# Substitutions in a minibinder against a Capnocytophaga DUF1493 protein

The starting design was a helical minibinder of 81 residues, set against a DUF1493 family protein from Capnocytophaga. All structures and binding outcomes here were predicted and scored by a model, not measured.

Target: MSFVVNTDYNKLYALIFEITNRQVTEADDNFRLEEDLGIYGDEAVDFITRYAEMFQVDVSEFPVYEYFNVEADSVSLFFRKLFGFSKKKKTLTIFDLKKGIINKKINKE

Starting binder: MSDEEDIERYRRIFDFLTEQARRGAEHGNAEAVAYLARLYLAYLERFRRRHGGRNPELLADIERRYREIREAAERLRRRLQ

On binder helix 1, Phe16 sat among target Val45, Ile48, Thr49, Val59 and Val64. Binder Arg9 and Arg12 formed salt bridges, while Gln20 and Arg23 hydrogen-bonded to the backbone of a target loop. Binder helix 2 laid Ala32, Tyr35, Leu36 and Leu39 along target Tyr65 and Val70, and its Tyr43 and Arg46 met target Asp42.

## Round 1: Phe16Val/Arg23His

Phe16Val/Arg23His made predicted binding far weaker, and the binder could not be placed reliably. Valine would fill much less of the hydrophobic patch around target Val45, and histidine might not reach the backbone of target Ser60 as arginine had. Either loss could have been responsible.

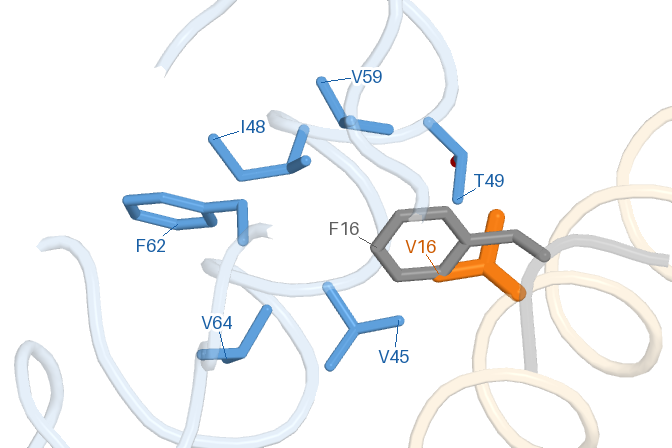
Phe16Val near target Val45, Ile48 and Val64, with the old side chain gray, the new one orange and target residues blue. Only one of the repeated predictions is pictured each time, with dashes for its possible hydrogen bonds; the description keeps to bonds found in a majority of the models.

## Round 2: Arg12Lys/Asn29Gln

Arg12Lys/Asn29Gln was about level with the starting design by the score and was not kept. Lysine, also positive, preserved the salt bridge to target Glu53. Binder position 29 gave up only a glancing contact with target Tyr65.

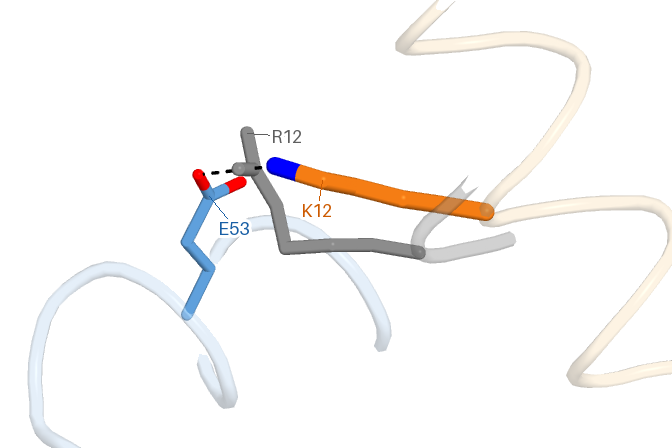
Arg12Lys beside target Glu53.

## Round 3: Arg9His

Arg9His left predicted binding essentially unchanged, so the starting design stayed. The salt bridge to target Asp46 became a hydrogen bond, with the ring resting against target Asp46 and Arg50. These contacts may have offset the losses, which included binder Glu31's salt bridge to target Lys87.

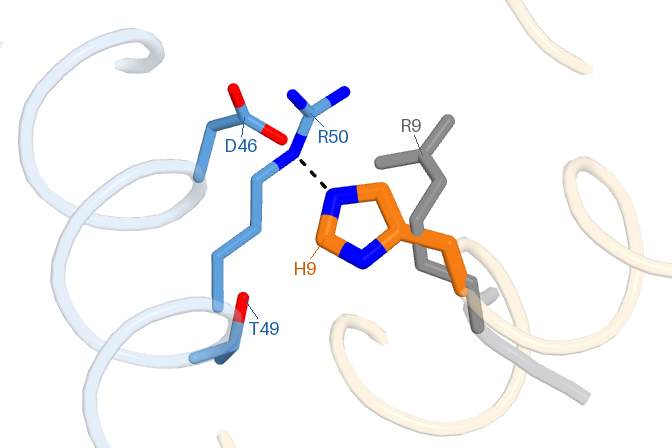
Arg9His with target Asp46, Thr49 and Arg50.

## Round 4: Arg12Gln/Ile13Leu

Arg12Gln/Ile13Leu was inferior by the score. Glutamine only grazed target Glu53, where arginine had supplied both packing and a salt bridge. Leucine made fuller contact than isoleucine had, lying against target Val45, Asp46 and Thr49. Neither substitution could be singled out, but added contact evidently did not guarantee improvement.

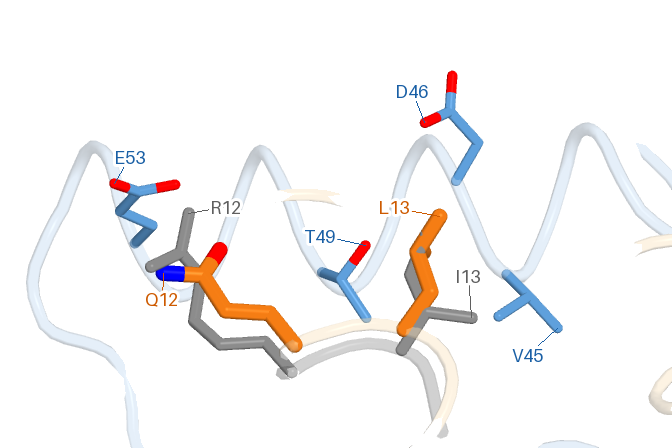
Arg12Gln/Ile13Leu facing target Val45, Asp46, Thr49 and Glu53.

## Round 5: Leu36Trp

With Leu36Trp, predicted binding was much weaker. Leucine had rested on target Tyr65, whereas the variant had no dependable placement. The large indole ring probably did not fit the space between binder helix 2 and the target.

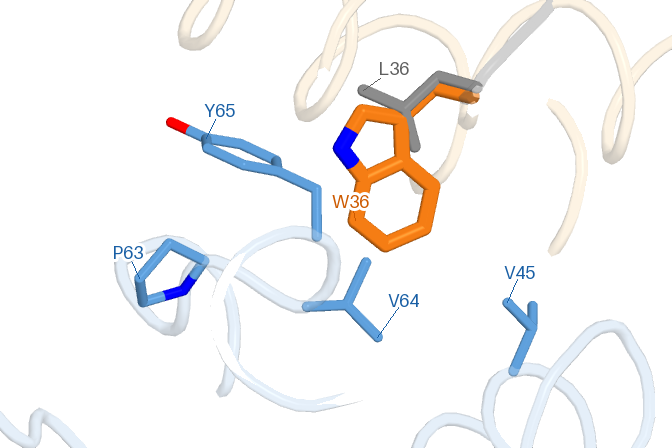
Leu36Trp laid onto the earlier design's pose, near target Val45, Pro63, Val64 and Tyr65.

## Round 6: Glu31Gly

Glu31Gly made little difference to the score and was not carried forward. Removing the side chain erased the salt bridge to target Lys87, and binder Leu39 lost touch with target Val70. That charge pair apparently contributed little, as is common when water competes for both partners.

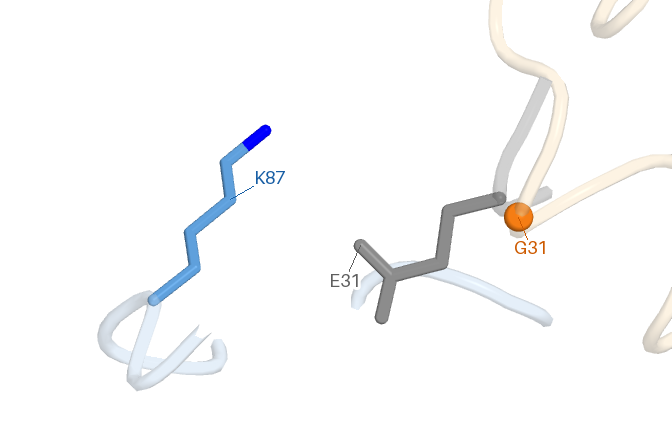
Glu31Gly and target Lys87.

## Round 7: Gln20Met/Tyr35Phe

Gln20Met/Tyr35Phe was far inferior by the score and gave no trustworthy complex. Binder Gln20 had hydrogen-bonded to the backbone of target Phe62 and Val64, a job suited to an amide, which can both donate and accept. Methionine lacks that group. Binder Tyr35, beside target Val70, also lost its hydroxyl, so the cause remained ambiguous.

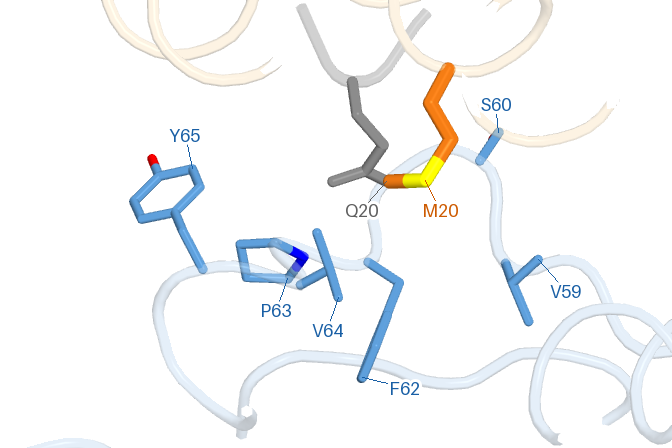
Gln20Met near target Phe62, Pro63 and Val64.

## Round 8: Arg12Met

Predicted binding held about steady with Arg12Met, which was not adopted. Methionine could not form the salt bridge to target Glu53, but lay against that residue and target Thr49, while binder Arg9 gained hydrogen bonds. A long side chain that packed well seemed sufficient here, even without charge.

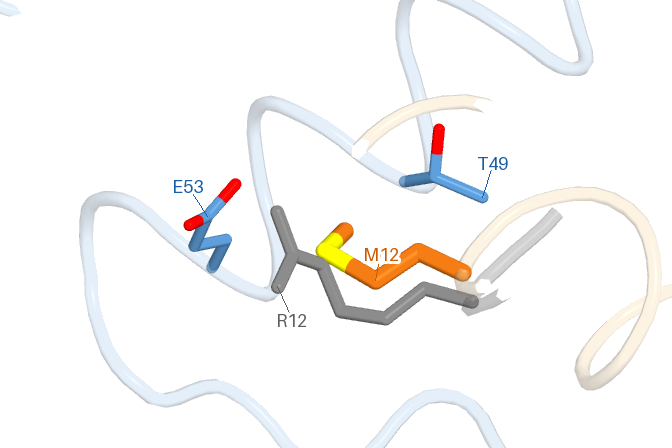
Arg12Met alongside target Thr49 and Glu53.

## Round 9: Leu39Gly

Leu39Gly gave weaker predicted binding. Leucine had covered target Gly41, Asp42 and Val70, and without it the binder's position became uncertain. Glycine probably left a gap, and its flexible backbone may also have loosened the helix.

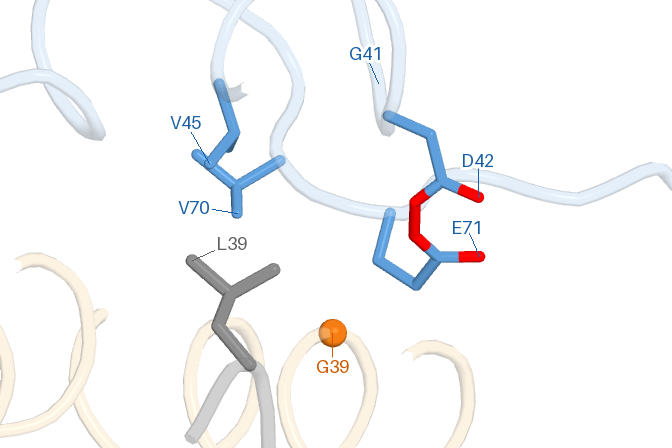
Leu39Gly opposite target Gly41, Asp42 and Val70.

## Round 10: Arg12Lys/Phe16Met

By the score, Arg12Lys/Phe16Met was far inferior to the starting design, still the best design so far. No reliable complex emerged. Lysine had been tolerated in round 2, which pointed toward Phe16Met: a flexible chain may replace a broad, rigid ring poorly in the target's hydrophobic patch.

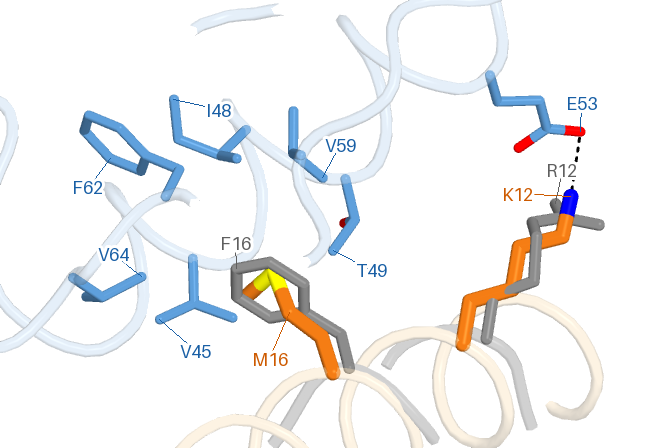
Arg12Lys/Phe16Met with target Val45, Ile48, Glu53 and Val64.

## Round 11: Leu36Asn/Tyr43Asn

Leu36Asn/Tyr43Asn gave stronger predicted binding and became the best design so far. Both positions lost contact: binder Asn36 no longer rested on target Tyr65, and binder Asn43 merely brushed target Asp42, where tyrosine had packed and hydrogen-bonded. The salt bridges to target Glu53 and Lys87 also disappeared.

Elsewhere, binder Glu31 gained packing and a hydrogen bond with target Tyr65, and binder Tyr35 reached target Val64. Helix 2 may have settled more favorably, but the substituted residues' own contacts did not explain the gain.

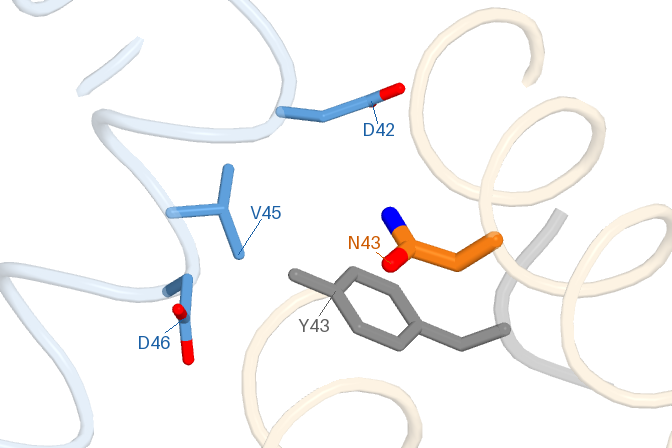
Tyr43Asn near target Asp42, Val45 and Asp46.

## Round 12: Glu31Phe/Tyr35Phe

Against the new best design, Glu31Phe/Tyr35Phe was far inferior by the score. Its binding arrangement was unresolved. Binder Glu31 had hydrogen-bonded to target Tyr65, and binder Tyr35 to the backbone of target Phe68, and a phenylalanine side chain can do neither. Tyr35Phe had now appeared in two large setbacks, which suggested, without proving, that the hydroxyl mattered.

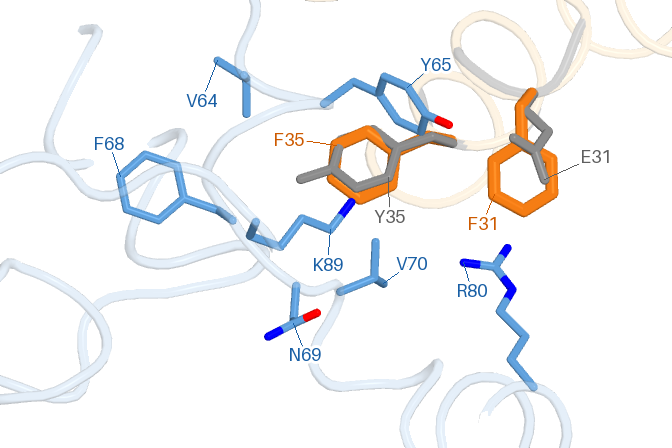
Glu31Phe/Tyr35Phe laid onto the earlier design's pose, near target Tyr65, Phe68 and Val70.

## Round 13: Gln20Val/Tyr35Ala

Predicted binding became far weaker with Gln20Val/Tyr35Ala, and the model found no convincing fit. Valine could not reproduce glutamine's bonds to the backbone of target Phe62 and Val64. Alanine removed the ring that had spanned target Val64, Tyr65, Phe68 and Val70. Both losses plausibly contributed.

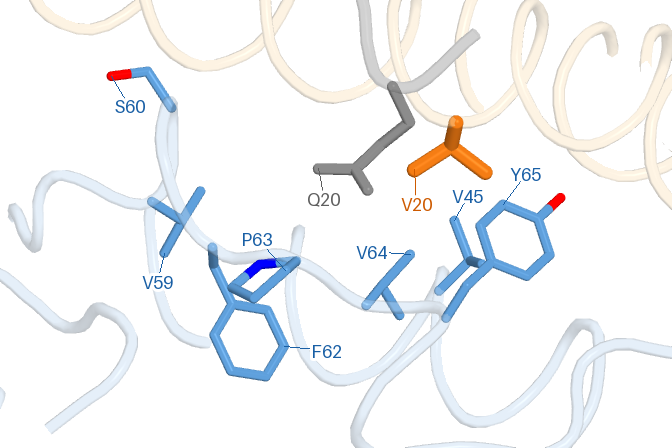
Gln20Val beside target Phe62, Pro63 and Val64.

## Round 14: Arg38Val

Arg38Val was far superior by the score and was carried forward with Leu36Asn/Tyr43Asn. Arginine had made no lasting contact, whereas valine nestled against target Ser76, Phe79 and Phe85. Binder Ala30 and Ala34 now met target Phe83, and binder Glu31 reached target Gly84.

Replacing a long, charged side chain with a compact, nonpolar one probably let this phenylalanine-rich stretch of the target close against helix 2. One substitution thus extended the interface beyond its own position.

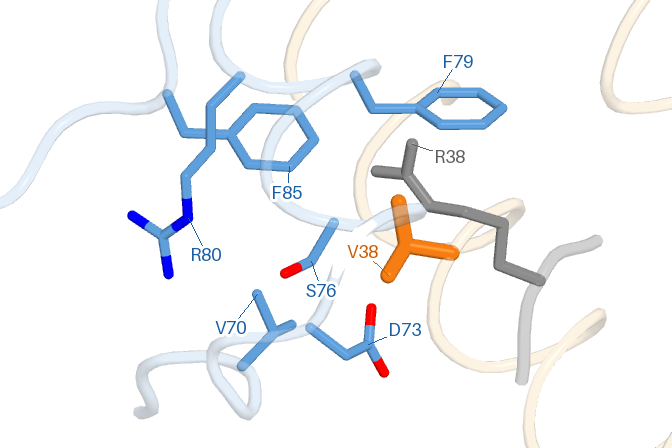
Arg38Val among target Ser76, Phe79 and Phe85.

## Round 15: Arg23Gln/Asn43His

With Arg23Gln/Asn43His, predicted binding was stronger, and both substitutions joined the best design so far. Glutamine kept the hydrogen bond to the backbone of target Ser60, though not arginine's packing. Binder Asn43 had by then been hydrogen-bonding to target Asp42; histidine bonded to that residue's backbone and also leaned against it. Binder Tyr35 gained a bond to the backbone of target Val64. Either substitution could have supplied the benefit.

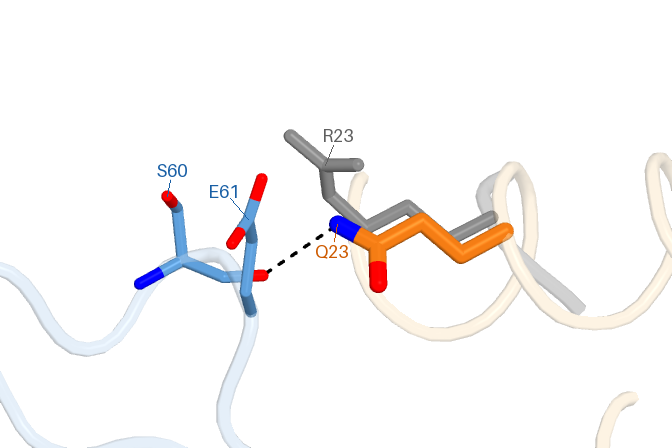
Arg23Gln next to target Ser60 and Glu61.

## Round 16: Tyr35Glu

Tyr35Glu produced far weaker predicted binding and no credible placement. Tyrosine had bonded to the backbone of target Val64 and Phe68 while also packing against target Tyr65, Val70 and Phe85. Glutamate removed the ring and would have put a charge in largely nonpolar surroundings. This single substitution isolated the sensitivity of position 35.

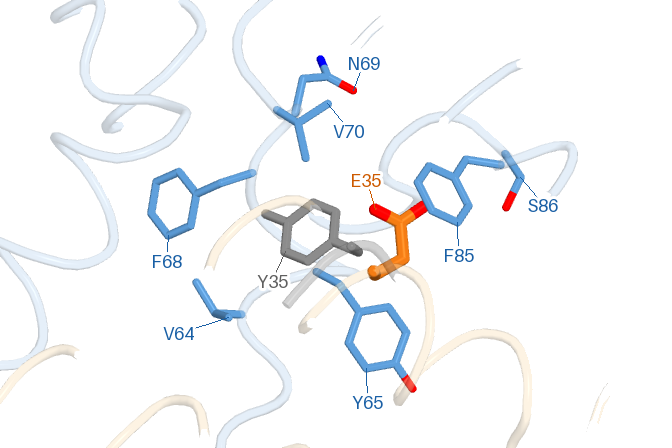
Tyr35Glu amid target Val64, Tyr65, Phe68, Val70 and Phe85.

## Round 17: Asn29Met

The score hardly moved with Asn29Met, and asparagine was retained. It had only skimmed target Tyr65, and methionine found no stable partner. As in round 2, this binder loop position seemed peripheral.

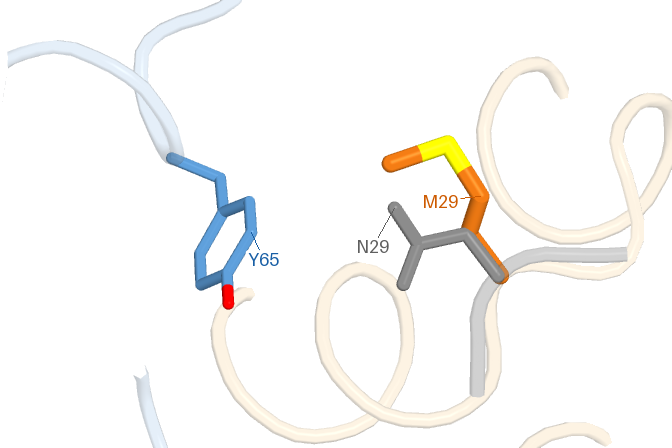
Asn29Met near target Tyr65.

## Round 18: Ala34Ile/Arg46Asn

Ala34Ile/Arg46Asn proved far inferior by the score. Isoleucine touched target Phe79 and Phe83, where alanine had touched Phe83 and Phe85, and binder Tyr35 and Val38 also lost target Phe85. The extra bulk may have displaced that ring. Asparagine meanwhile gave up arginine's packing and salt bridge with target Asp42, another plausible cause.

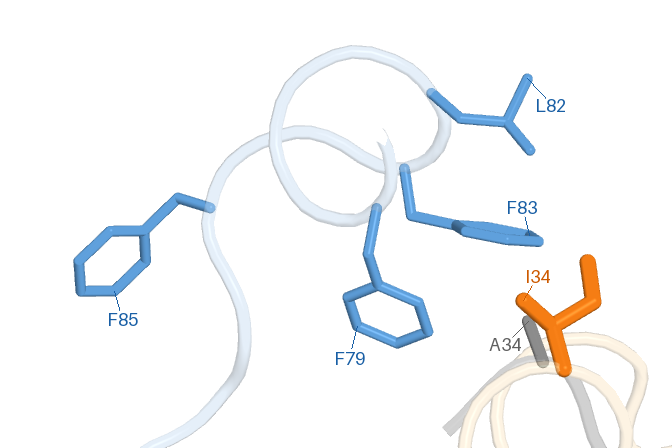
Ala34Ile with target Phe79, Leu82, Phe83 and Phe85.

## Round 19: Tyr35Leu/Arg77Val

For Tyr35Leu/Arg77Val, predicted binding was much weaker. Leucine still met target Tyr65 and Val70 but lost tyrosine's backbone hydrogen bonds and wider packing, and binder Glu31 let go of target Tyr65. On binder helix 3, valine kept arginine's contacts with target Leu82 and Phe83, making Tyr35Leu the likelier cause.

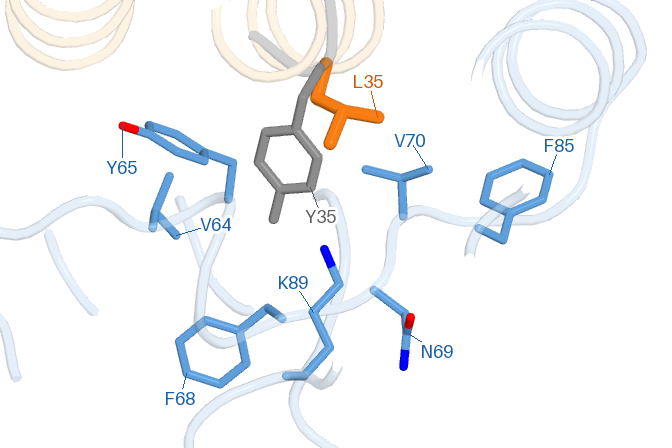
Tyr35Leu facing target Val64, Tyr65, Phe68, Val70 and Phe85.

## The final design

The best design overall came from round 15 and carried Arg23Gln/Leu36Asn/Arg38Val/Tyr43His. It was far superior to the start by the score, and its interface was predicted with confidence.

Final binder: MSDEEDIERYRRIFDFLTEQARQGAEHGNAEAVAYNAVLYLAHLERFRRRHGGRNPELLADIERRYREIREAAERLRRRLQ

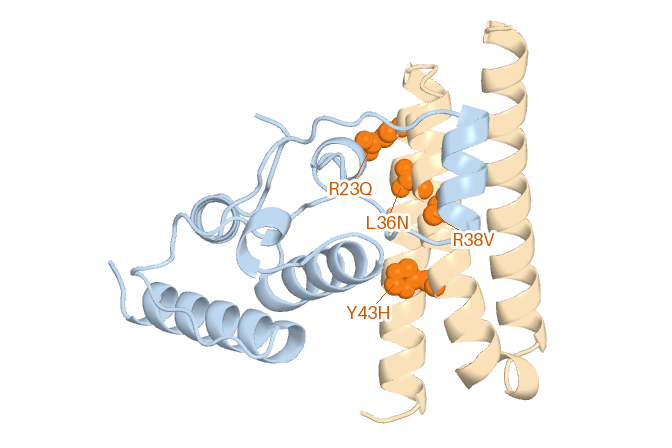
The final complex, with the target pale blue, the binder pale orange and side chains that differ from the start as orange spheres.

## What this target wants from a binder

The predictions favored tyrosine at binder position 35, where it combined aromatic packing with hydrogen bonds to the target backbone. They also favored compact, nonpolar Val38 against target Phe79 and Phe85, and binder Leu39 over target Gly41, Asp42 and Val70.

Evidence for other binder positions came from paired substitutions and was less certain. It supported Phe16 in the hydrophobic patch, an amide at 20 for backbone bonding, small Ala34, and Arg46 opposite target Asp42. Polar Gln23, Asn36 and His43 each entered the binder in a favorable pair. Binder positions 9, 12 and 29 tolerated some change, and the salt bridges to target Asp46, Glu53 and Lys87 appeared dispensable.

The predictions disfavored tryptophan at binder position 36, glycine at 39, and every variant that replaced binder Phe16, Gln20 or Tyr35.